# Reshaping a minibinder for an actinomycete ATPase

A tryptophan sits in a loop of this ATPase from Actinomycetes, in a site that also offers a methionine, tyrosines and positively charged arginines. Facing it is a helical minibinder of 73 residues.

Target sequence: MNGGELSVTTPGEREIVLTRSFDAPRHLVFRALTTPELLKRWLGARGWNLVGCEIDLRVGGRWRFVHRGPDGSEMAHGGVYQEVIEPSRLIYTEMFDNQSYEGESLITQLLVEERGMTTLTSSVLYASQEARDTVLQYPMARGVSQSYERLDTVLADLRNRQGDTT

Starting binder: LERLLDLLEEYLEKTPEERGAFWEEYGDEIEEEVEKAREEGIDVSFLSLIAAFGPPGNPIEELEEFLREYRRR

Predicted structure:
Amino acid sequence: MNGGELSVTTPGEREIVLTRSFDAPRHLVFRALTTPELLKRWLGARGWNLVGCEIDLRVGGRWRFVHRGPDGSEMAHGGVYQEVIEPSRLIYTEMFDNQSYEGESLITQLLVEERGMTTLTSSVLYASQEARDTVLQYPMARGVSQSYERLDTVLADLRNRQGDTT
Amino acid sequence: LERLLDLLEEYLEKTPEERGAFWEEYGDEIEEEVEKAREEGIDVSFLSLIAAFGPPGNPIEELEEFLREYRRR
């Protein structure tokens, strides 16, 4: 069906912007981004499982994800929601446990729906150019793309179960 | 193993700006070689973490230590 390609750009010196389209209405994409049971089905690089997922979806609410990898390694990250506008926009902070660069990032996710397709734009603002450049050395885009491929499947399942919404 | 070491050495020769693109091009092959190394009993857990998230700490230093341990000329 839709094989949207992940686009990665760096429009500012402290920014990474990721854009991907999904073949689903934005209320389903928003639900998949914010529902722990759904997140556990799609979030994470190949071979990693989301084993902890806490979301208090409100301004000032905290979120925290814990991932477990093939050798039993764990990685966790979390932050605080600063804006929640269902179904179109989220703003939240992010820090990784034992992060290799300084400072929080600020993530803005915008969902725009046209003709039954949703484009998700995720804009990540880092505390410095050095932090942003550190992240670009890692396979962040590859990991996000792997997660989004699984999200396609989750969204297709959701559409099938809710395909007669009027 | 030899192919994995070749790939990691090439990665380290890239500039920081080029390293992301290297993962896009060679990531699948690196994962295949990591699995082969794991089946041979080599501890590659740090590479699995790097491939997914970029590890906490200094991943370049960890890669250099790995290459030094298994060194090829």
């Amino acid at each position: 069906m839709n094989g949207g390609e992940l686009s990665v750009t760096t429009p500012g010196e402290r920014e990474i912007v990721l854009t991907r389209s999904f073949d689903a209405p934005r209320h389903l994409v928003f639900r998949a981004l914010t529902t722990p049971e759904l997140l556990k089905r799609w979030l994470g690089a190949r071979g990693w499982n989301l084993v902890g997922c806490e979301i208090d979806l409100r301004v000032g609410g905290r979120w925290r994800f814990v991932h477990r990898g093939p050798d039993g390694s764990e990685m966790a990250h979390g932050g605080v929601y600063q804006e929640v506008i269902e179904p179109s926009r989220l703003i939240y902070t992010e820090m990784f446990d034992n992060q290799s660069y300084e400072g929080e990032s600020l993530i803005t996710q915008l969902l725009v729906e046209e003709r039954g397709m949703t484009t998700l734009t995720s804009s990540v603002l880092y505390a410095s150019q050095e932090a942003r450049d550190t992240v670009l050395q890692y396979p962040m885009a590859r990991g996000v793309s792997q997660s989004y491929e699984r999200l396609d499947t989750v969204l297709a399942d959701l559409r099938n179960r809710q395909g007669d919404t009027t | 193993l030899e192919r994995l070491l070749d790939l990691l050495e090439e990665y380290l020769e890239k500039t920081p700006e080029e390293r992301g693109a290297f993962w896009e091009e060679y990531g699948d092959e690196i994962e295949e070689e990591v699995e082969k190394a794991r089946e041979e009993g080599i501890d590659v857990s740090f590479l699995s973490l790097i491939a997914a998230f970029g590890p906490p700490g200094n991943p370049i230093e960890e890669l250099e230590e790995f290459l030094r341990e298994y060194r090829r000329r």

At the outset, the binder's third helix lays Leu49, Ala52 and Phe53 against that tryptophan, Trp48, while acidic residues on its second helix pair with the target's Arg46 and Arg142. Each variant is built on the best design so far, the parent. All structures and effects on binding here are computed predictions, not laboratory measurements.

## 1. What do R19W and F53Q do together?

They bring a predicted loss. In the parent, Arg19 hydrogen-bonds to the target's Gln137, and Phe53 rests against its Trp48, His67 and Met75. The variant cannot be placed reliably, so its contacts are unknown. Losing either the polar link or the aromatic packing could be responsible.

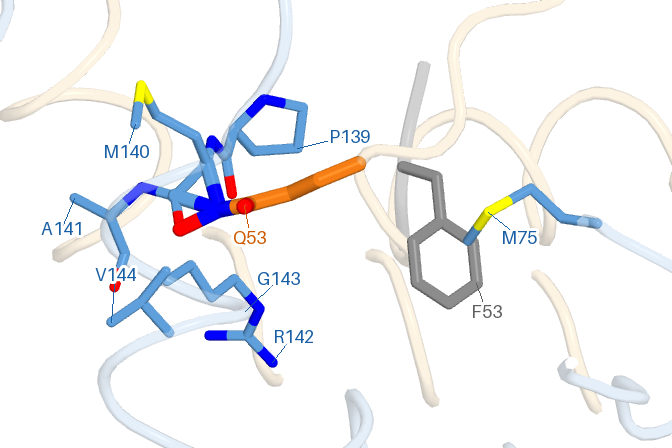
F53Q near target Met75 and Pro139, with the old side chain gray, the new one orange and target residues blue. Each close-up shows one of several predicted models, with close polar atoms joined by dashes; a bond that most other predictions lack is treated as absent in the text.

## 2. How does helix 2 take E24W and G27K?

Predicted affinity is far lower. Binder Glu24 and the backbone of Gly27 both hydrogen-bond to target Arg142 in the parent, and no dependable arrangement emerges for the variant. Removing an acid and adding a lysine beside an arginine plausibly creates repulsion, though the extra bulk may also matter.

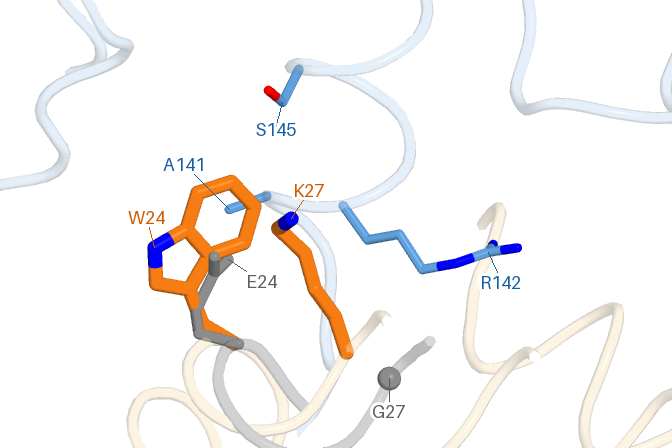
E24W and G27K beside target Ala141, Arg142 and Ser145.

## 3. What comes of P16D, W23V and S45D?

This is a much poorer predicted binder. The parent's Pro16 lies against target Gln137, Trp23 covers target Tyr138 and Pro139, and Ser45 grazes target Asp71. The variant's position is uncertain, but valine offers less surface than tryptophan, and an aspartate at 45 could repel Asp71.

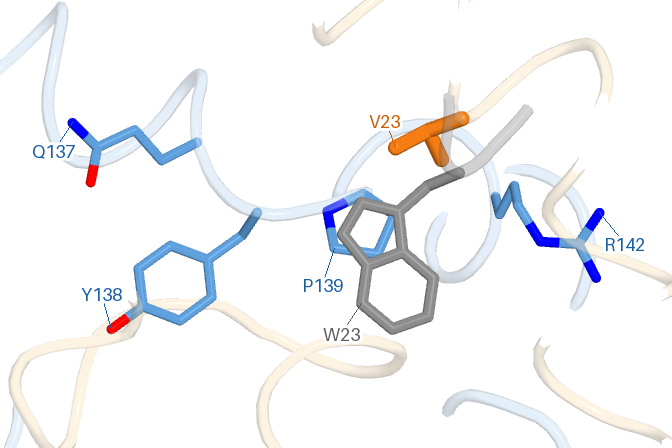
W23V with target Gln137, Tyr138 and Pro139.

## 4. Where do W23I and G54Y lead?

Predicted binding is about level, so the parent stays. Where Gly54 only skimmed the target, the new tyrosine nestles among its Phe96, Tyr101, Val135, Tyr138 and Met140. However, binder Ile23 meets target Arg142 instead of Tyr138 and Pro139, and hydrogen bonds to target Gln137 disappear. The gains and losses may cancel.

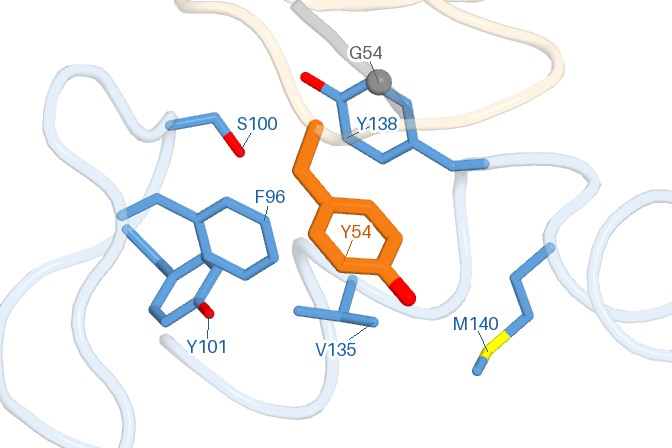
G54Y among target Phe96, Tyr101, Tyr138 and Met140.

## 5. Do Y11F and L49Q shift the balance?

Predicted affinity hardly moves, and neither change is kept. Without its hydroxyl, binder residue 11 exchanges a hydrogen bond to the backbone of target Gln137 for packing against Tyr138. Binder Gln49 still leans on target Trp48 as leucine did, which may be why the pair is tolerated.

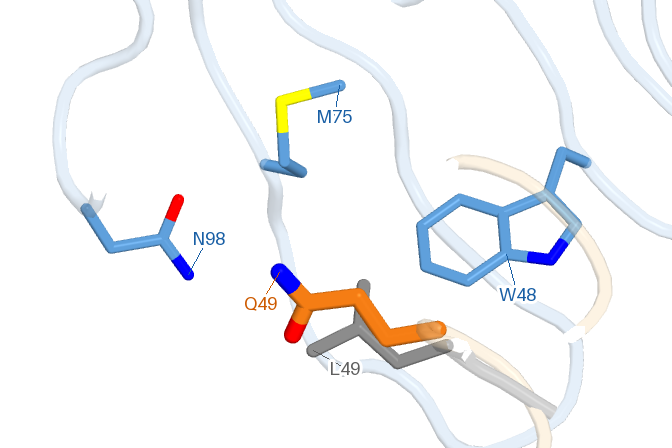
L49Q next to target Trp48, Met75 and Asn98.

## 6. What follows from A51L, I60L and E65R?

A predicted gain follows, making this the new parent. Binder positions 51 and 60 only brush the target before and after, and 65 makes no lasting contact. Elsewhere, binder Tyr11, Ile50 and Pro55 pick up packing with target Tyr138, Pro139 and Val135 respectively, while some polar links to the arginines go. The binder may settle differently, but no single change can be credited.

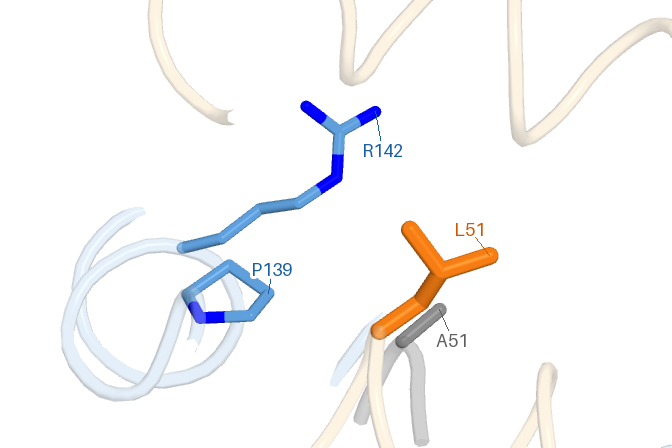
A51L near target Pro139 and Arg142.

## 7. How do A52I and G57A fare?

The variant is a poorer predicted binder. Binder Ile52 reaches beyond target Trp48 to Ala45, His67 and Met75, but its neighbour Phe53 loses touch with Trp48. Binder Ala57 also gives up glycine's backbone hydrogen bonds to target Asn98 and Ser100. Crowding at 52 or a less flexible loop could outweigh the added packing.

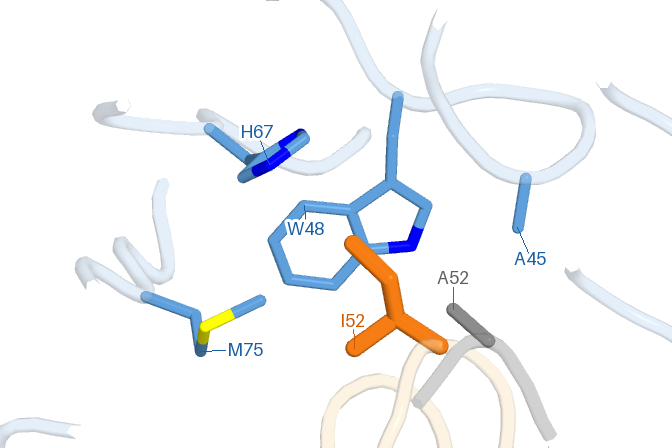
A52I with target Ala45, Trp48, His67 and Met75.

## 8. What happens with L51F and A52R?

The predicted loss is large. In the parent, Leu51 lightly meets target Pro139, Arg142 and Gly143, while Ala52 sits against target Trp48. With no trustworthy model of the new complex, one can only infer that these larger side chains may not fit where the helix approaches the target.

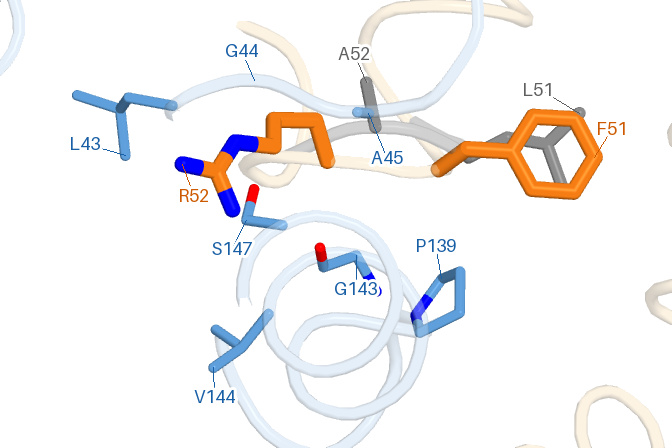
L51F and A52R near target Gly44, Ala45, Pro139 and Gly143.

## 9. What is the effect of L49M and P55A?

Predicted affinity is higher, and both changes carry forward. Binder Met49 keeps leucine's partners, target Trp48 and Met75. Binder Ala55 retains the backbone hydrogen bond to target Ser100 and the packing with Val135 and Tyr138, trading Tyr101 for Thr134. More flexible residues might fit more comfortably, but such similar contacts leave the gain largely unexplained.

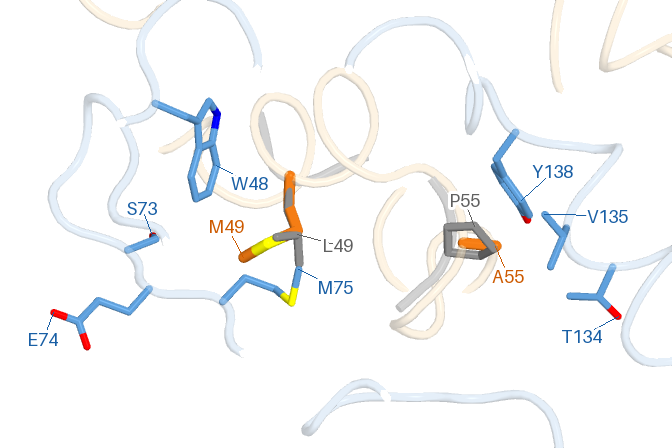
L49M and P55A with target Trp48, Met75, Thr134, Val135 and Tyr138.

## 10. How do Y11F, E35D and S48D combine?

They make a better predicted binder, which becomes the parent. Binder Asp35 forms a salt bridge with target Arg46, where glutamate had no stable partner. Binder Asp48 sits more closely against target Trp48 and Pro70 than serine did, despite the like charge of Asp71 nearby. Binder Phe11 keeps target Tyr138 but drops the hydrogen bond to Gln137. The salt bridge is an appealing explanation, though it is never tested alone.

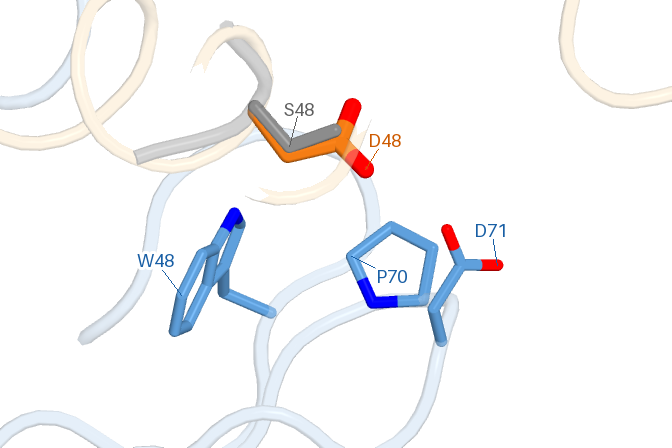
S48D beside target Trp48, Pro70 and Asp71.

## 11. What about a pair of leucines, A52L and F53L?

Predicted affinity falls sharply. Both binder positions leave target Trp48: Leu52 moves to the target's Gly44 and Ala45, while Leu53 keeps its Met75 and gains Phe96 but loses His67. A small residue followed by a flat ring seems to suit this surface better than two branched chains, however hydrophobic they are.

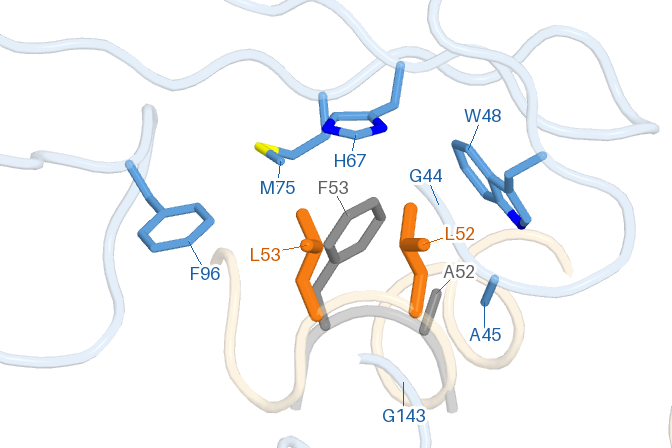
A52L and F53L among target Ala45, Trp48, His67, Met75 and Phe96.

## 12. What does trimming with I30V and F46A do?

It yields a predicted gain, and both changes join the parent. Neither position steadily touches the target before or after, so direct contacts cannot explain it. Elsewhere, binder Ala55 gains target Tyr101 and binder Gly57 bonds to the backbone of target Asn98, while binder Pro56 loses backbone hydrogen bonds. Altered packing within the binder may reposition this loop.

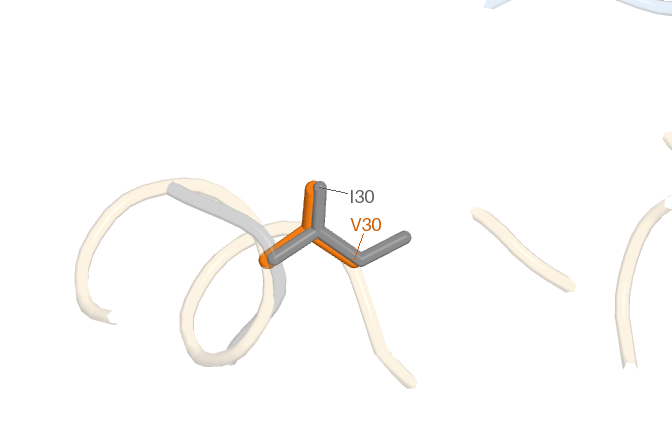
I30V, with no target residue close enough to be drawn.

## 13. Where do S45N, F53L and P56K leave the design?

They leave it a far poorer predicted binder. Binder Asn45 turns a glancing contact with target Ser73 into a hydrogen bond, and Lys56 meets target Phe96 as proline did. Binder Leu53, though, holds only target Met75, losing Trp48 and His67. Suspicion again falls on the missing ring, although lysine near the target's positive residues or the loss of a rigid proline could contribute.

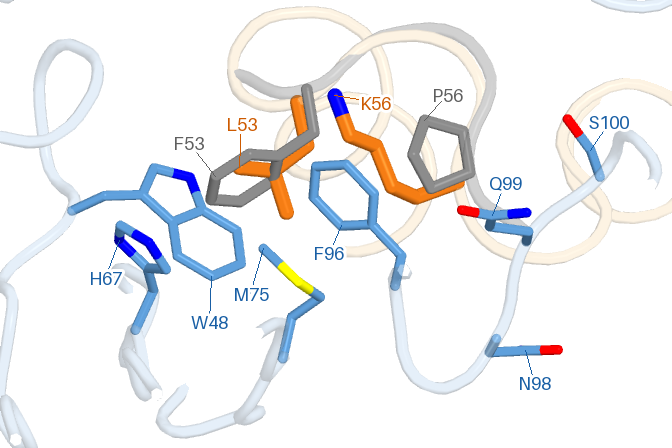
F53L and P56K with target Trp48, His67, Met75 and Phe96.

## 14. How do E31D, L51D and P56Y play out?

The result is a predicted loss. Binder Glu31 reaches target Arg46, Arg142 and Gln146, whereas the shorter aspartate keeps only Arg142. Binder Asp51 stays at the fringe of the interface, now carrying a charge. Binder Tyr56 adds target Met75 and Asn98 to its Phe96 contact, but binder Phe53 shifts off target Trp48 and His67. The new contacts apparently fail to repay those lost.

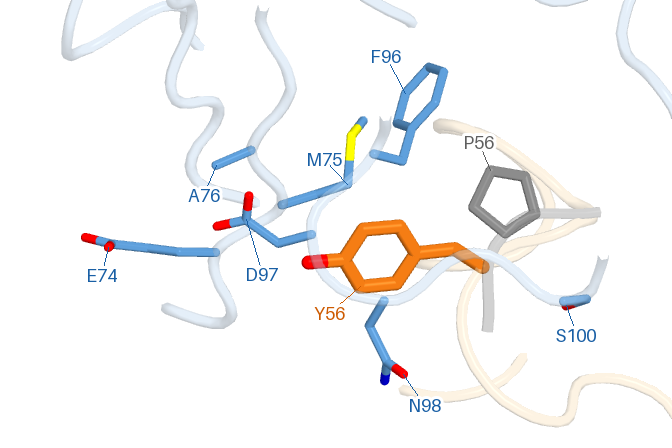
P56Y near target Met75, Phe96, Asn98 and Ser100.

## 15. What do E9D and S45A bring?

Predicted binding is essentially unchanged, and the parent remains. Binder position 9 has no consistent target partner with either acid, and position 45 only skirts target Asp71 and Ser73 with or without its hydroxyl. Both modest changes seem to leave the interface undisturbed.

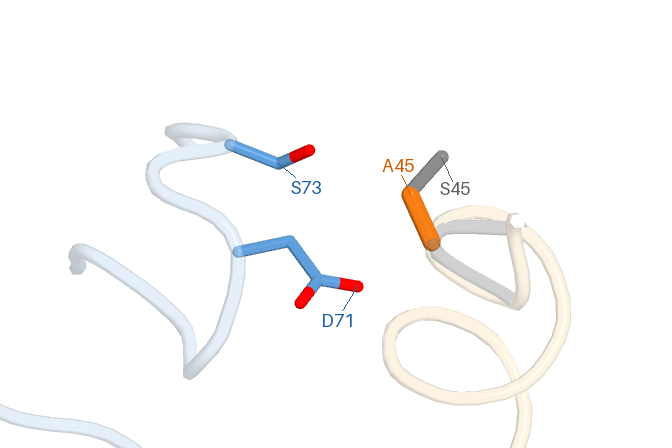
S45A beside target Asp71 and Ser73.

## 16. What if S45A is paired with E62D?

Predicted affinity is again about the same, so neither is adopted. This time binder Ala45 makes a backbone hydrogen bond to target Asp71, while position 62 still has no persistent contact. An extra hydrogen bond at the edge need not help, perhaps because water serves those groups equally well.

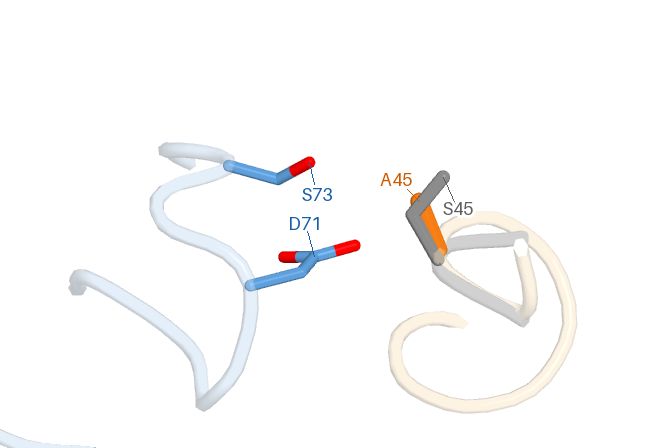
S45A in this variant, with target Asp71 and Ser73.

## What does this target want from a binder?

The best design is variant 12, a far better predicted binder than the start, with a confidently modelled interface. It carries Y11F, I30V, E35D, F46A, S48D, L49M, A51L, P55A, I60L and E65R.

Final binder: LERLLDLLEEFLEKTPEERGAFWEEYGDEVEEEVDKAREEGIDVSALDMILAFGAPGNPLEELERFLREYRRR

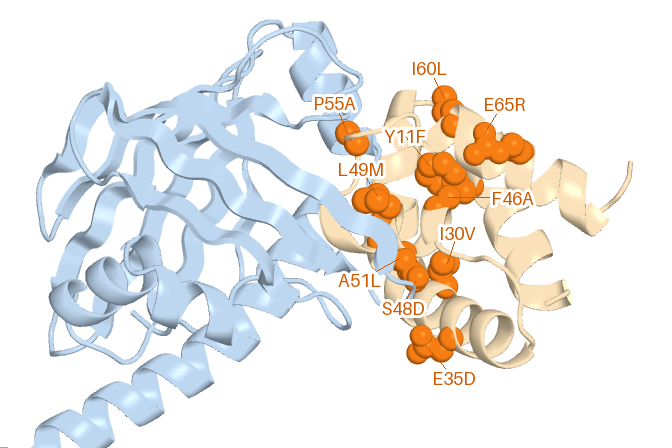
The final complex, with the target pale blue, the binder pale orange and side chains that differ from the start as orange spheres.

Because changes always come in groups, preferences at single positions are inferences. Around the target's Trp48, His67 and Met75, the predictions favor a close hydrophobic fit: methionine at binder position 49, a small alanine at 52 and a phenylalanine ring at 53. Every variant that enlarges 52 or replaces 53 shows a predicted loss.

Opposite target Arg46 and Arg142, they favor acids at binder positions 28, 31 and 35, with glutamate's reach at 31, while binder Arg38 pairs with target Asp71. The target's Gln137 to Pro139 stretch takes packing from binder Phe11, Pro16, Trp23, Ile50 and Pro59, plus a hydrogen bond from Arg19. In the binder's loop, Ala55 and Gly57 offer their backbones to the target around Asn98 and Ser100.

The predictions argue against bulk or positive charge at binder positions 24 and 27, and against gaining new contacts at the price of moving binder Phe53 off target Trp48.